Student: The target is an anti-sigma factor antagonist from Bacillales: MNAIRKFTVYKQSNGKENIIYLSGELDLSAASELAAVLDSVVNQENQSLTLDLRELRYIDSTGIGMFVSVLKVRASMKAAFHIQHIPAKIQRLFDLTGVSRYFVNGNSPTANQRATERKEEII

The starting binder is a nanobody: QLQLVESGGGLVQAGGSLRLSCTASGSGIIMGWFRQGPGKEREFVAYIDVITGYPYYADSVKGRFTISRDNAKNTLYLQMNSLKSEDTAVYYCAAFEIINYRLYPVWGKGTRVTVSS

The predicted pose of the binder on its target:
Amino acid sequence: MNAIRKFTVYKQSNGKENIIYLSGELDLSAASELAAVLDSVVNQENQSLTLDLRELRYIDSTGIGMFVSVLKVRASMKAAFHIQHIPAKIQRLFDLTGVSRYFVNGNSPTANQRATERKEEII
Amino acid sequence: QLQLVESGGGLVQAGGSLRLSCTASGSGIIMGWFRQGPGKEREFVAYIDVITGYPYYADSVKGRFTISRDNAKNTLYLQMNSLKSEDTAVYYCAAFEIINYRLYPVWGKGTRVTVSS
């Protein structure tokens, strides 16, 4: 029986979209694992990149800083970057730290979503 | 340029206490303490997240060491109580910079702690 993992990351790719599902607690101990997955997708400028936070229970300054850094890298390549399904507790932390205006929620035209949508300028 | 300056190391008897300080030239930094004992690899001791304030500790120091931060002075502290000979090490303040979504450590010069029996 395996112990429940503190942090997991799963990539789903279809050649046009990359969706990275983050689960558990994203802190300093998880940074290298997330970075390794990001290495495989961040430079694919012709594919969208989305981080899905539905199962993310905790994030700290490490994770927030990594997200901001991904945004800046993708913006420099003029490549799409979105964050979706942000849990309420994490959305409050984004609001308090002043980063929520930089994260554009990914929309599906047909999806039933409870996620809070924000339309804000990109950095 | 990010710079870290440690102080507070010294010689102390087993069971004693010391408080280490680390002053950083930047703000908003992920900061912590690592140590390297004689002939050993550098190992994690403690860090504190500046956004959540949550402290993290290595199992070997839980209950004995307390990490804290004075945000106004941009200073990180490590209160070390109930010191043991195995705590003898050079203690390094570390900060992590994020460049292209990767974390890179910046190290202080270190401060030596010697715990005598």
């Amino acid at each position: 029986m395996n112990a429940i993992r503190k942090f997991t990351v799963y990539k789903q790719s279809n050649g046009k979209e990359n969706i990275i599902y983050l689960s558990g607690e994203l802190d300093l101990s998880a940074a290298s694992e997330l970075a390794a997955v990001l290495d495989s997708v961040v430079n694919q400028e012709n594919q969208s990149l989305t981080l899905d936070l539905r199962e993310l229970r905790y994030i700290d300054s490490t994770g927030i800083g990594m997200f901001v850094s991904v945004l800046k890298v993708r913006a420099s390549m003029k490549a799409a970057f979105h964050i979706q399904h942000i849990p309420a507790k994490i959305q409050r932390l984004f609001d308090l730290t002043g980063v929520s205006r930089y994260f554009v929620n990914g929309n599906s035209p047909t999806a039933n979503q409870r996620a809070t949508e924000r339309k804000e300028e990109i950095i | 340029q990010l710079q870290l300056v440690e102080s507070g190391g010294g010689l102390v008897q087993a069971g004693g206490s010391l408080r280490l300080s680390c002053t950083a030239s930047g703000s908003g930094i992920i900061m912590g303490w690592f140590r390297q004992g004689p002939g050993k690899e550098r190992e994690f001791v403690a860090y504190i997240d500046v956004i959540t304030g949550y402290p993290y500790y290595a199992d070997s120091v839980k209950g004995r060491f307390t990490i804290s931060r004075d945000n106004a002075k941009n200073t990180l502290y490590l209160q070390m109580n109930s010191l043991k000979s195995e705590d003898t090490a050079v203690y390094y303040c570390a900060a992590f910079e994020i460049i292209n979504y990767r974390l890179y450590p910046v190290w202080g010069k270190g401060t030596r702690v010697t715990v005598s029996s």

How does it sit?

Tutor: The structures and outcomes here are all computed predictions about the interface, not measurements. Numbering runs sequentially along each chain. The binder's Tyr101 lies against target Ala35, Leu38, Asp39, Val42 and Val70, and its Arg102 forms a salt bridge with that aspartate. Binder Tyr47 and Phe96 rest on target Leu28, binder Ile98 and Leu103 meet target Met66, and binder Asp49 hydrogen-bonds to target Ser61, close to the target's like-charged Asp60.

Student: Does D49E with Y101H, changing that aspartate on Ser61 and the tyrosine by Asp39, favour binding or disfavour it?

Tutor: It strongly disfavours predicted binding, and no reliable pose emerges. Glutamate may overreach target Ser61, and histidine may cover the tyrosine's largely nonpolar patch poorly.

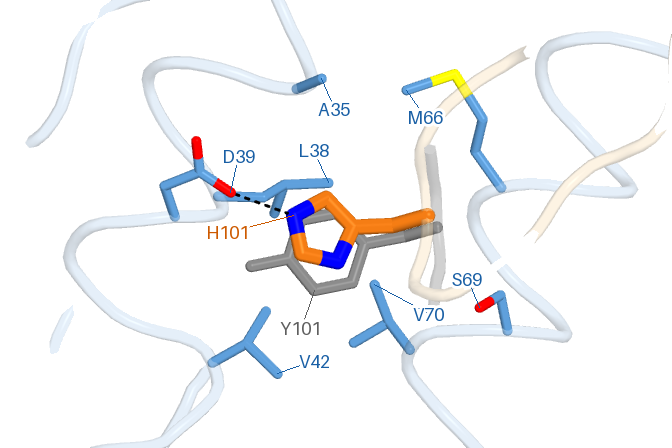
Y101H is shown near target Asp39, Ser69 and Val70, with the old side chain gray, the new one orange and target residues blue. These views use one predicted model apiece and draw its polar contacts as dashes; the discussion ignores those that don't recur across predictions.

Student: Binder Tyr47 also hydrogen-bonds to the backbone of target Leu28, while Ile99 grazes target Ser69. Would you expect Y47W with I99K to help engagement?

Tutor: No, predicted engagement is about the same. Tryptophan loses the hydrogen bond but stays against Leu28, and lysine still only grazes Ser69. Perhaps the ring matters more than that bond.

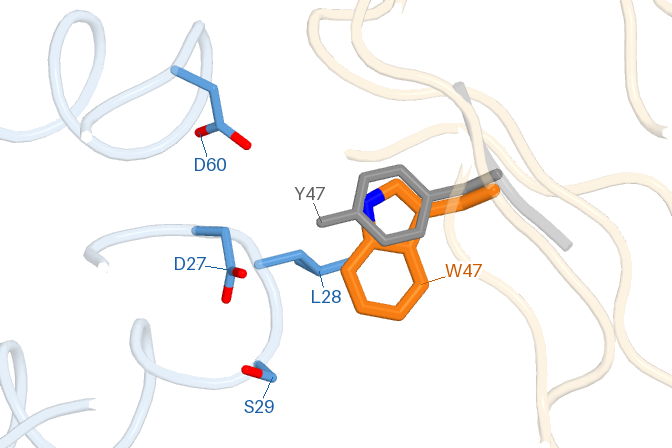
Y47W is shown near target Leu28 and Asp60.

Student: D49Y with N100P replaces the partner of target Ser61 and an asparagine whose backbone bonds to target Ser69. Does this mutant bind less well than the running best?

Tutor: Yes, far less well in the prediction, with no dependable placement. Tyrosine may crowd Ser61, or proline may distort the binder's loop.

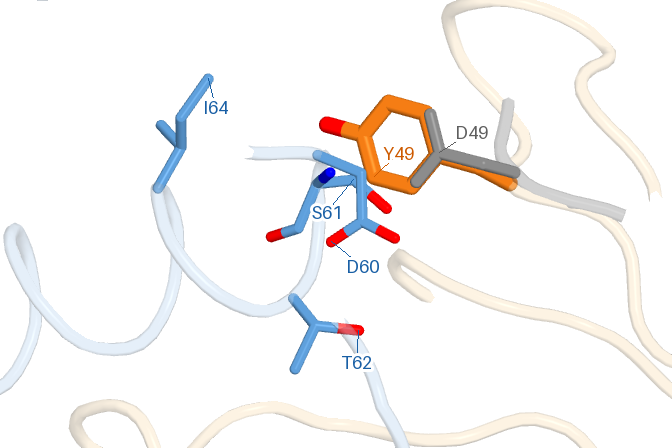
D49Y is overlaid on the earlier pose near target Asp60 and Ser61.

Student: Binder Ile30 just brushes target Thr62. What about I30Y with D49R, reversing the charge beside target Asp60?

Tutor: Modelled binding is much worse, and the pose is uncertain. An opposite charge looks attractive, but arginine may sacrifice the bonds to target Ser61, and either larger residue could crowd the site.

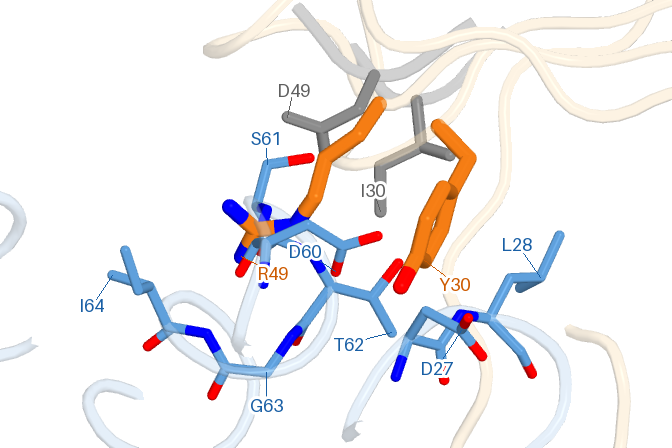
D49R and I30Y are overlaid on the earlier pose near target Asp60, Ser61 and Thr62.

Student: Would D49L with V50M help? The aspartate holds target Ser61, while the valine has no lasting contact.

Tutor: No, it is expected to hinder engagement severely, leaving no trustworthy pose. Leucine removes the charge, but its side chain cannot hydrogen-bond, which may cost more.

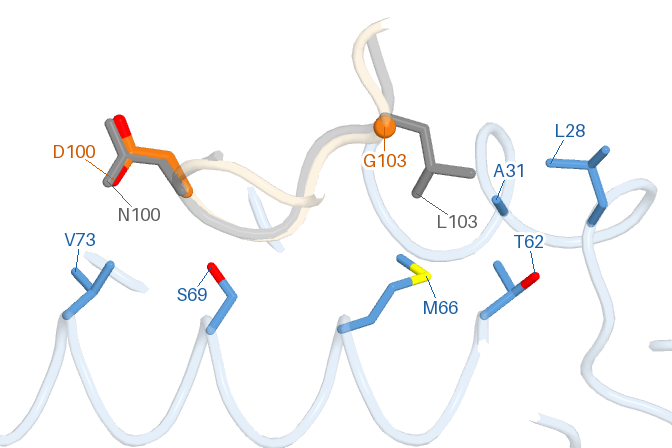
L103G and N100D are shown near target Ala31, Met66 and Ser69.

Student: To take that pair in its proper order, N100D with L103G comes just before the D49L mutant. The asparagine's backbone bonds to target Ser69, and the leucine touches target Ala31, Thr62 and Met66. Does this mutant bind less well?

Tutor: Yes, predicted binding is far weaker, without a settled pose. Glycine removes nonpolar packing and may loosen the loop, though the added charge could contribute. After both this mutant and D49L with V50M, the start remains the running best.

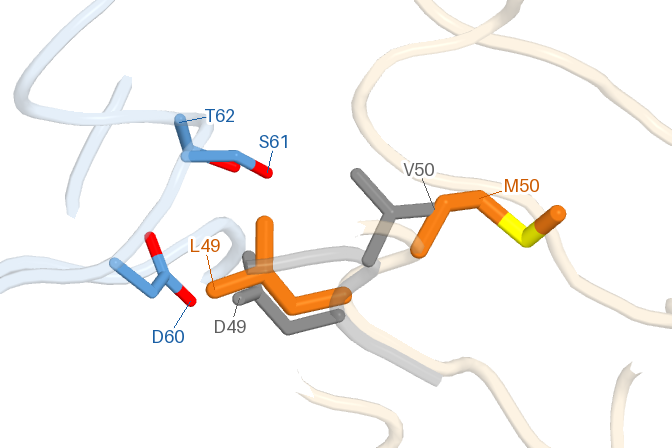
D49L and V50M are overlaid on the earlier pose near target Asp60 and Ser61.

Student: Binder Tyr54 skims target Tyr58, and binder Pro55 makes no regular contact. Does Y54G with P55T favour binding or disfavour it?

Tutor: It favours predicted binding, and both substitutions carry forward. Neither new residue holds a contact with the target, so contacts do not explain the gain.

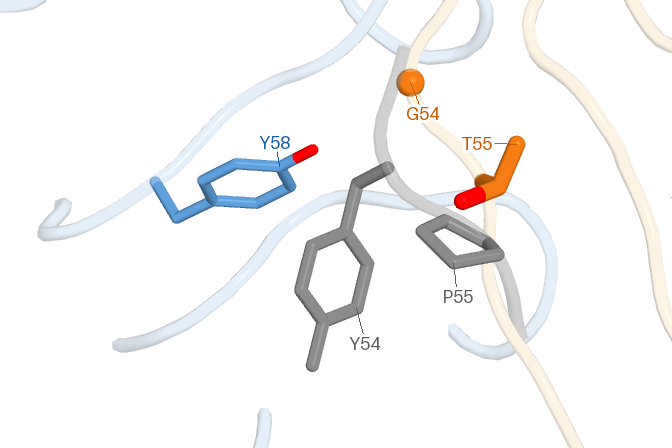
Y54G and P55T are shown near target Tyr58.

Student: Binder Phe96 rests on target Leu28, and Ile98 on target Gly65 and Met66. Would you expect F96W with I98W to help?

Tutor: No, it should greatly hinder engagement, as the prediction finds no convincing arrangement. Two tryptophans may be too bulky against these helices.

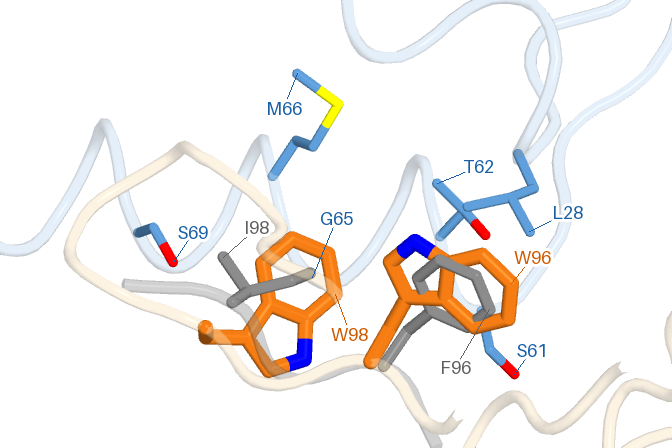
I98W and F96W are shown near target Leu28, Gly65 and Met66.

Student: Binder Thr52 lightly touches target Ser61 and Leu93, and Leu103 covers target Ala31, Thr62 and Met66. Does T52V with L103P bind less well than the running best?

Tutor: No, it is predicted to bind better and becomes the running best. Valine packs against Leu93, proline meets target Leu28 and Ala31, and binder Ile29 now reaches Ser61. A better nonpolar fit is plausible, though neither substitution can take sole credit.

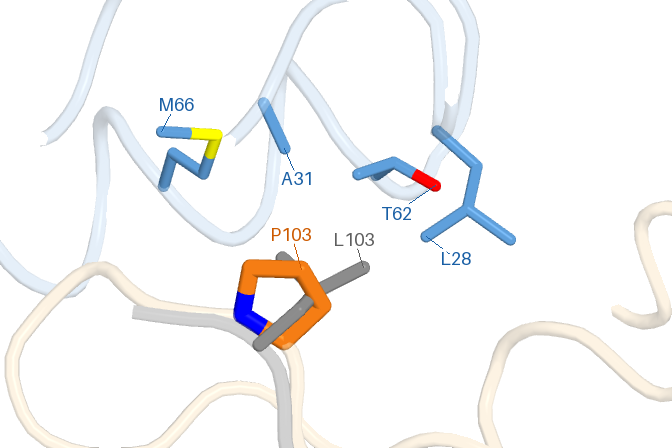
L103P is shown near target Leu28, Ala31, Thr62 and Met66.

Student: What does I29T with Y101N do, changing that new Ser61 contact and the ring between target Ala35 and Val70?

Tutor: It sharply disfavours computed binding, and the placement becomes unreliable. Both smaller, polar residues probably give up useful packing.

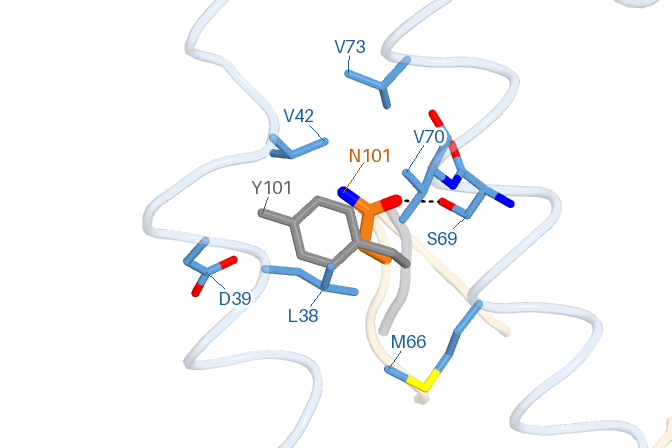
Y101N is shown near target Leu38, Asp39 and Val70.

Student: Binder Ile99 grazes target Ser69, and Pro103 sits on target Leu28 and Ala31. Would I99N with P103I help?

Tutor: No, it is expected to hinder engagement. Asparagine makes no stable contact. Isoleucine touches target Ala31, Thr62 and Met66, as leucine does in the start, but leaves Leu28, and binder Ile29 loses its packing on target Ser61. This suggests proline seats the binder better.

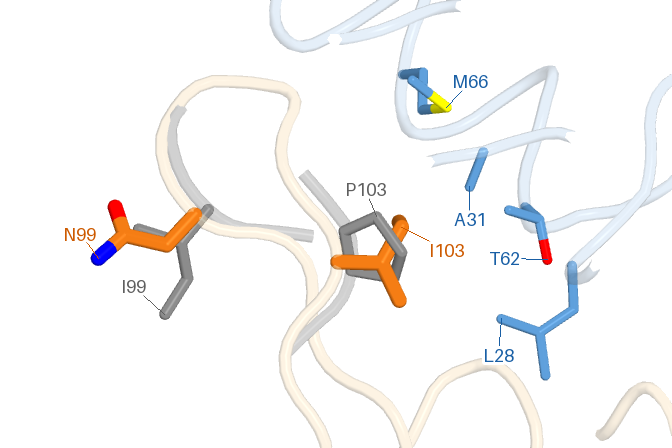
P103I and I99N are shown near target Leu28, Ala31 and Met66.

Student: Binder Asn100 now only brushes target Ser69 and Val73, while Tyr101 fills its patch and hydrogen-bonds to target Asp39. Does N100S with Y101N bind less well?

Tutor: Yes, less well as modelled. Serine brushes Ser69. Binder Asn101 touches and hydrogen-bonds to target Ser69 and Val70, the latter at its backbone, but that apparently cannot replace the ring's broad packing and its bond to Asp39.

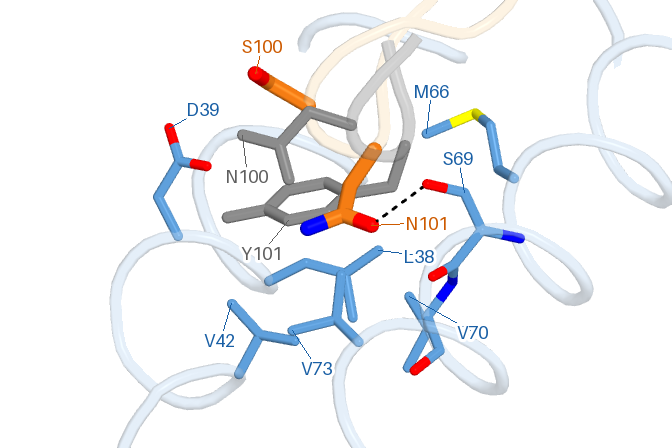
Y101N and N100S are shown near target Asp39, Ser69 and Val70.

Student: Binder Phe96 still meets target Leu28, and Ile98 lies on target Thr62, Gly65 and Met66. Does F96Y with I98R favour binding or disfavour it?

Tutor: It heavily disfavours predicted binding, with no clear pose. Burying a charge or a hydroxyl on this mostly nonpolar surface could be costly.

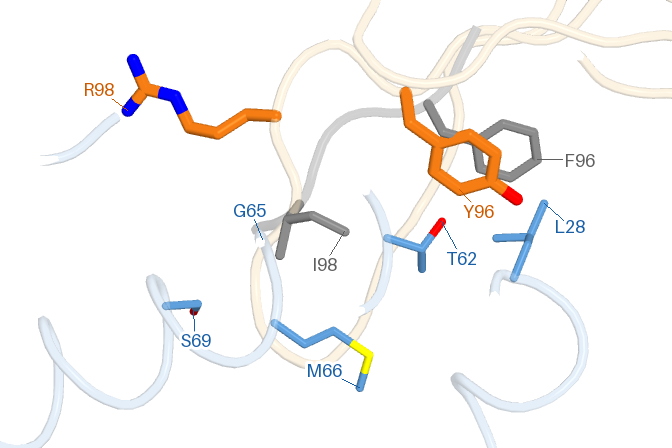
I98R and F96Y are shown near target Leu28, Gly65 and Met66.

Student: Binder Ile30 skims target Leu28, Asp60 and Thr62, and Asp49 keeps its bonds to target Ser61. Would I30S with D49L help?

Tutor: No, expected engagement is far poorer, and no pose is reliable. Losing the aspartate's bonds is again a likely cause, although it never changes alone.

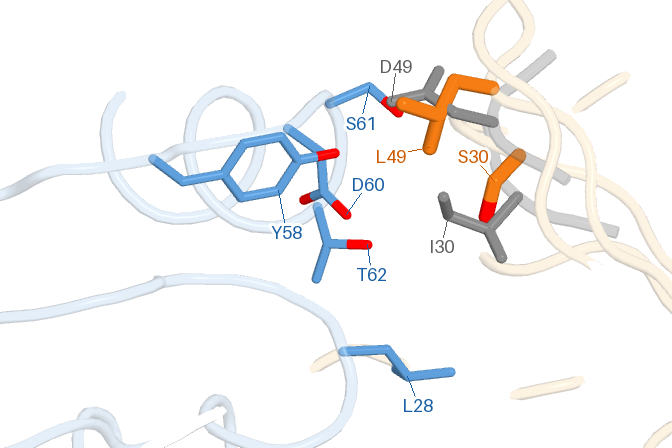
D49L and I30S are shown near target Asp60, Ser61 and Thr62.

Student: Neither Glu97 nor Tyr104 of the binder consistently touches the target. Does E97R with Y104E bind less well than the running best?

Tutor: No, it is predicted to bind better, and both substitutions are kept. The new residues also lack steady target contacts, so the interface offers no direct explanation.

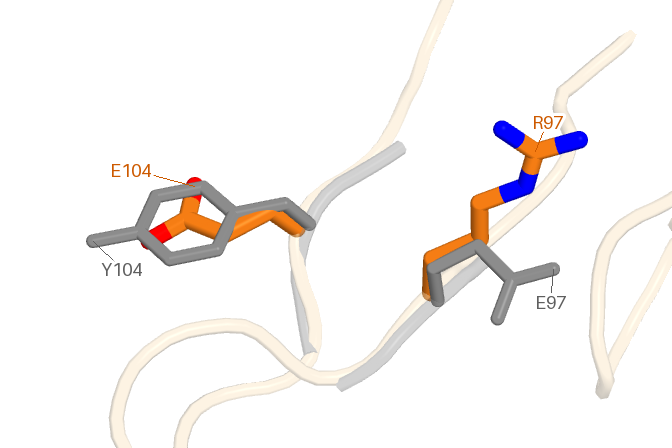
E97R and Y104E are shown with no target residue close enough to draw.

Student: Binder Val52 packs against target Leu93, with a backbone bond to target Ser61, and Phe96 rests on target Leu28. Does V52T with F96H favour binding or disfavour it?

Tutor: It disfavours modelled binding. Histidine still meets Leu28, but threonine only grazes Ser61 and Leu93. Those weakened contacts may be responsible, as may the more polar ring.

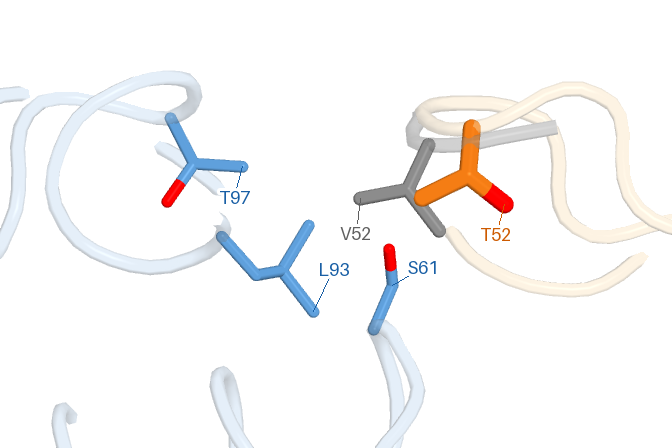
V52T is shown near target Ser61, Leu93 and Thr97.

Student: Which design is best overall?

Tutor: The one carrying T52V, Y54G, P55T, E97R, L103P and Y104E, which has a confident pose and is predicted to bind far better than the start: QLQLVESGGGLVQAGGSLRLSCTASGSGIIMGWFRQGPGKEREFVAYIDVIVGGTYYADSVKGRFTISRDNAKNTLYLQMNSLKSEDTAVYYCAAFRIINYRPEPVWGKGTRVTVSS

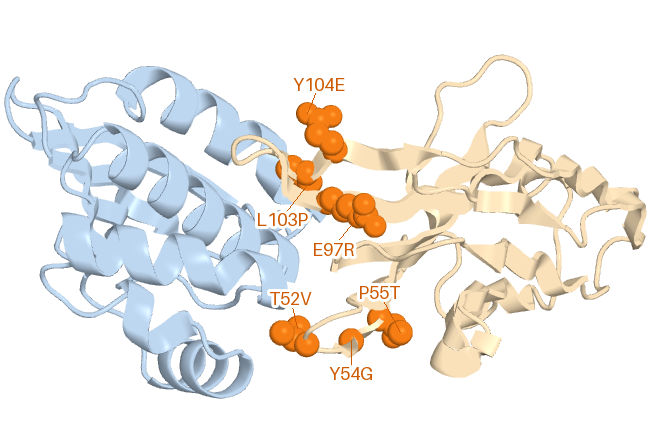
The final complex shows the target in pale blue and the binder in pale orange, with side chains that differ from the start as orange spheres.

Student: What does this target want from a binder?

Tutor: The predictions favour Tyr101 across the target's Ala35, Leu38, Val42 and Val70, with that tyrosine and Arg102 both engaging target Asp39. They favour a short hydrogen-bonding Asp49 at target Ser61, despite the nearby like charge, and Tyr56 against target Tyr58.

Elsewhere they favour aromatic rings at binder positions 47 and 96 on target Leu28, and compact nonpolar residues: Pro103 by target Leu28 and Ala31, Ile98 on target Gly65 and Met66, and Val52 on target Leu93. Since the substitutions come in pairs, individual roles are inferred, but the predictions argue against replacing binder Asp49, shrinking position 101, putting bulk or charge at 98, or stripping 103 to glycine.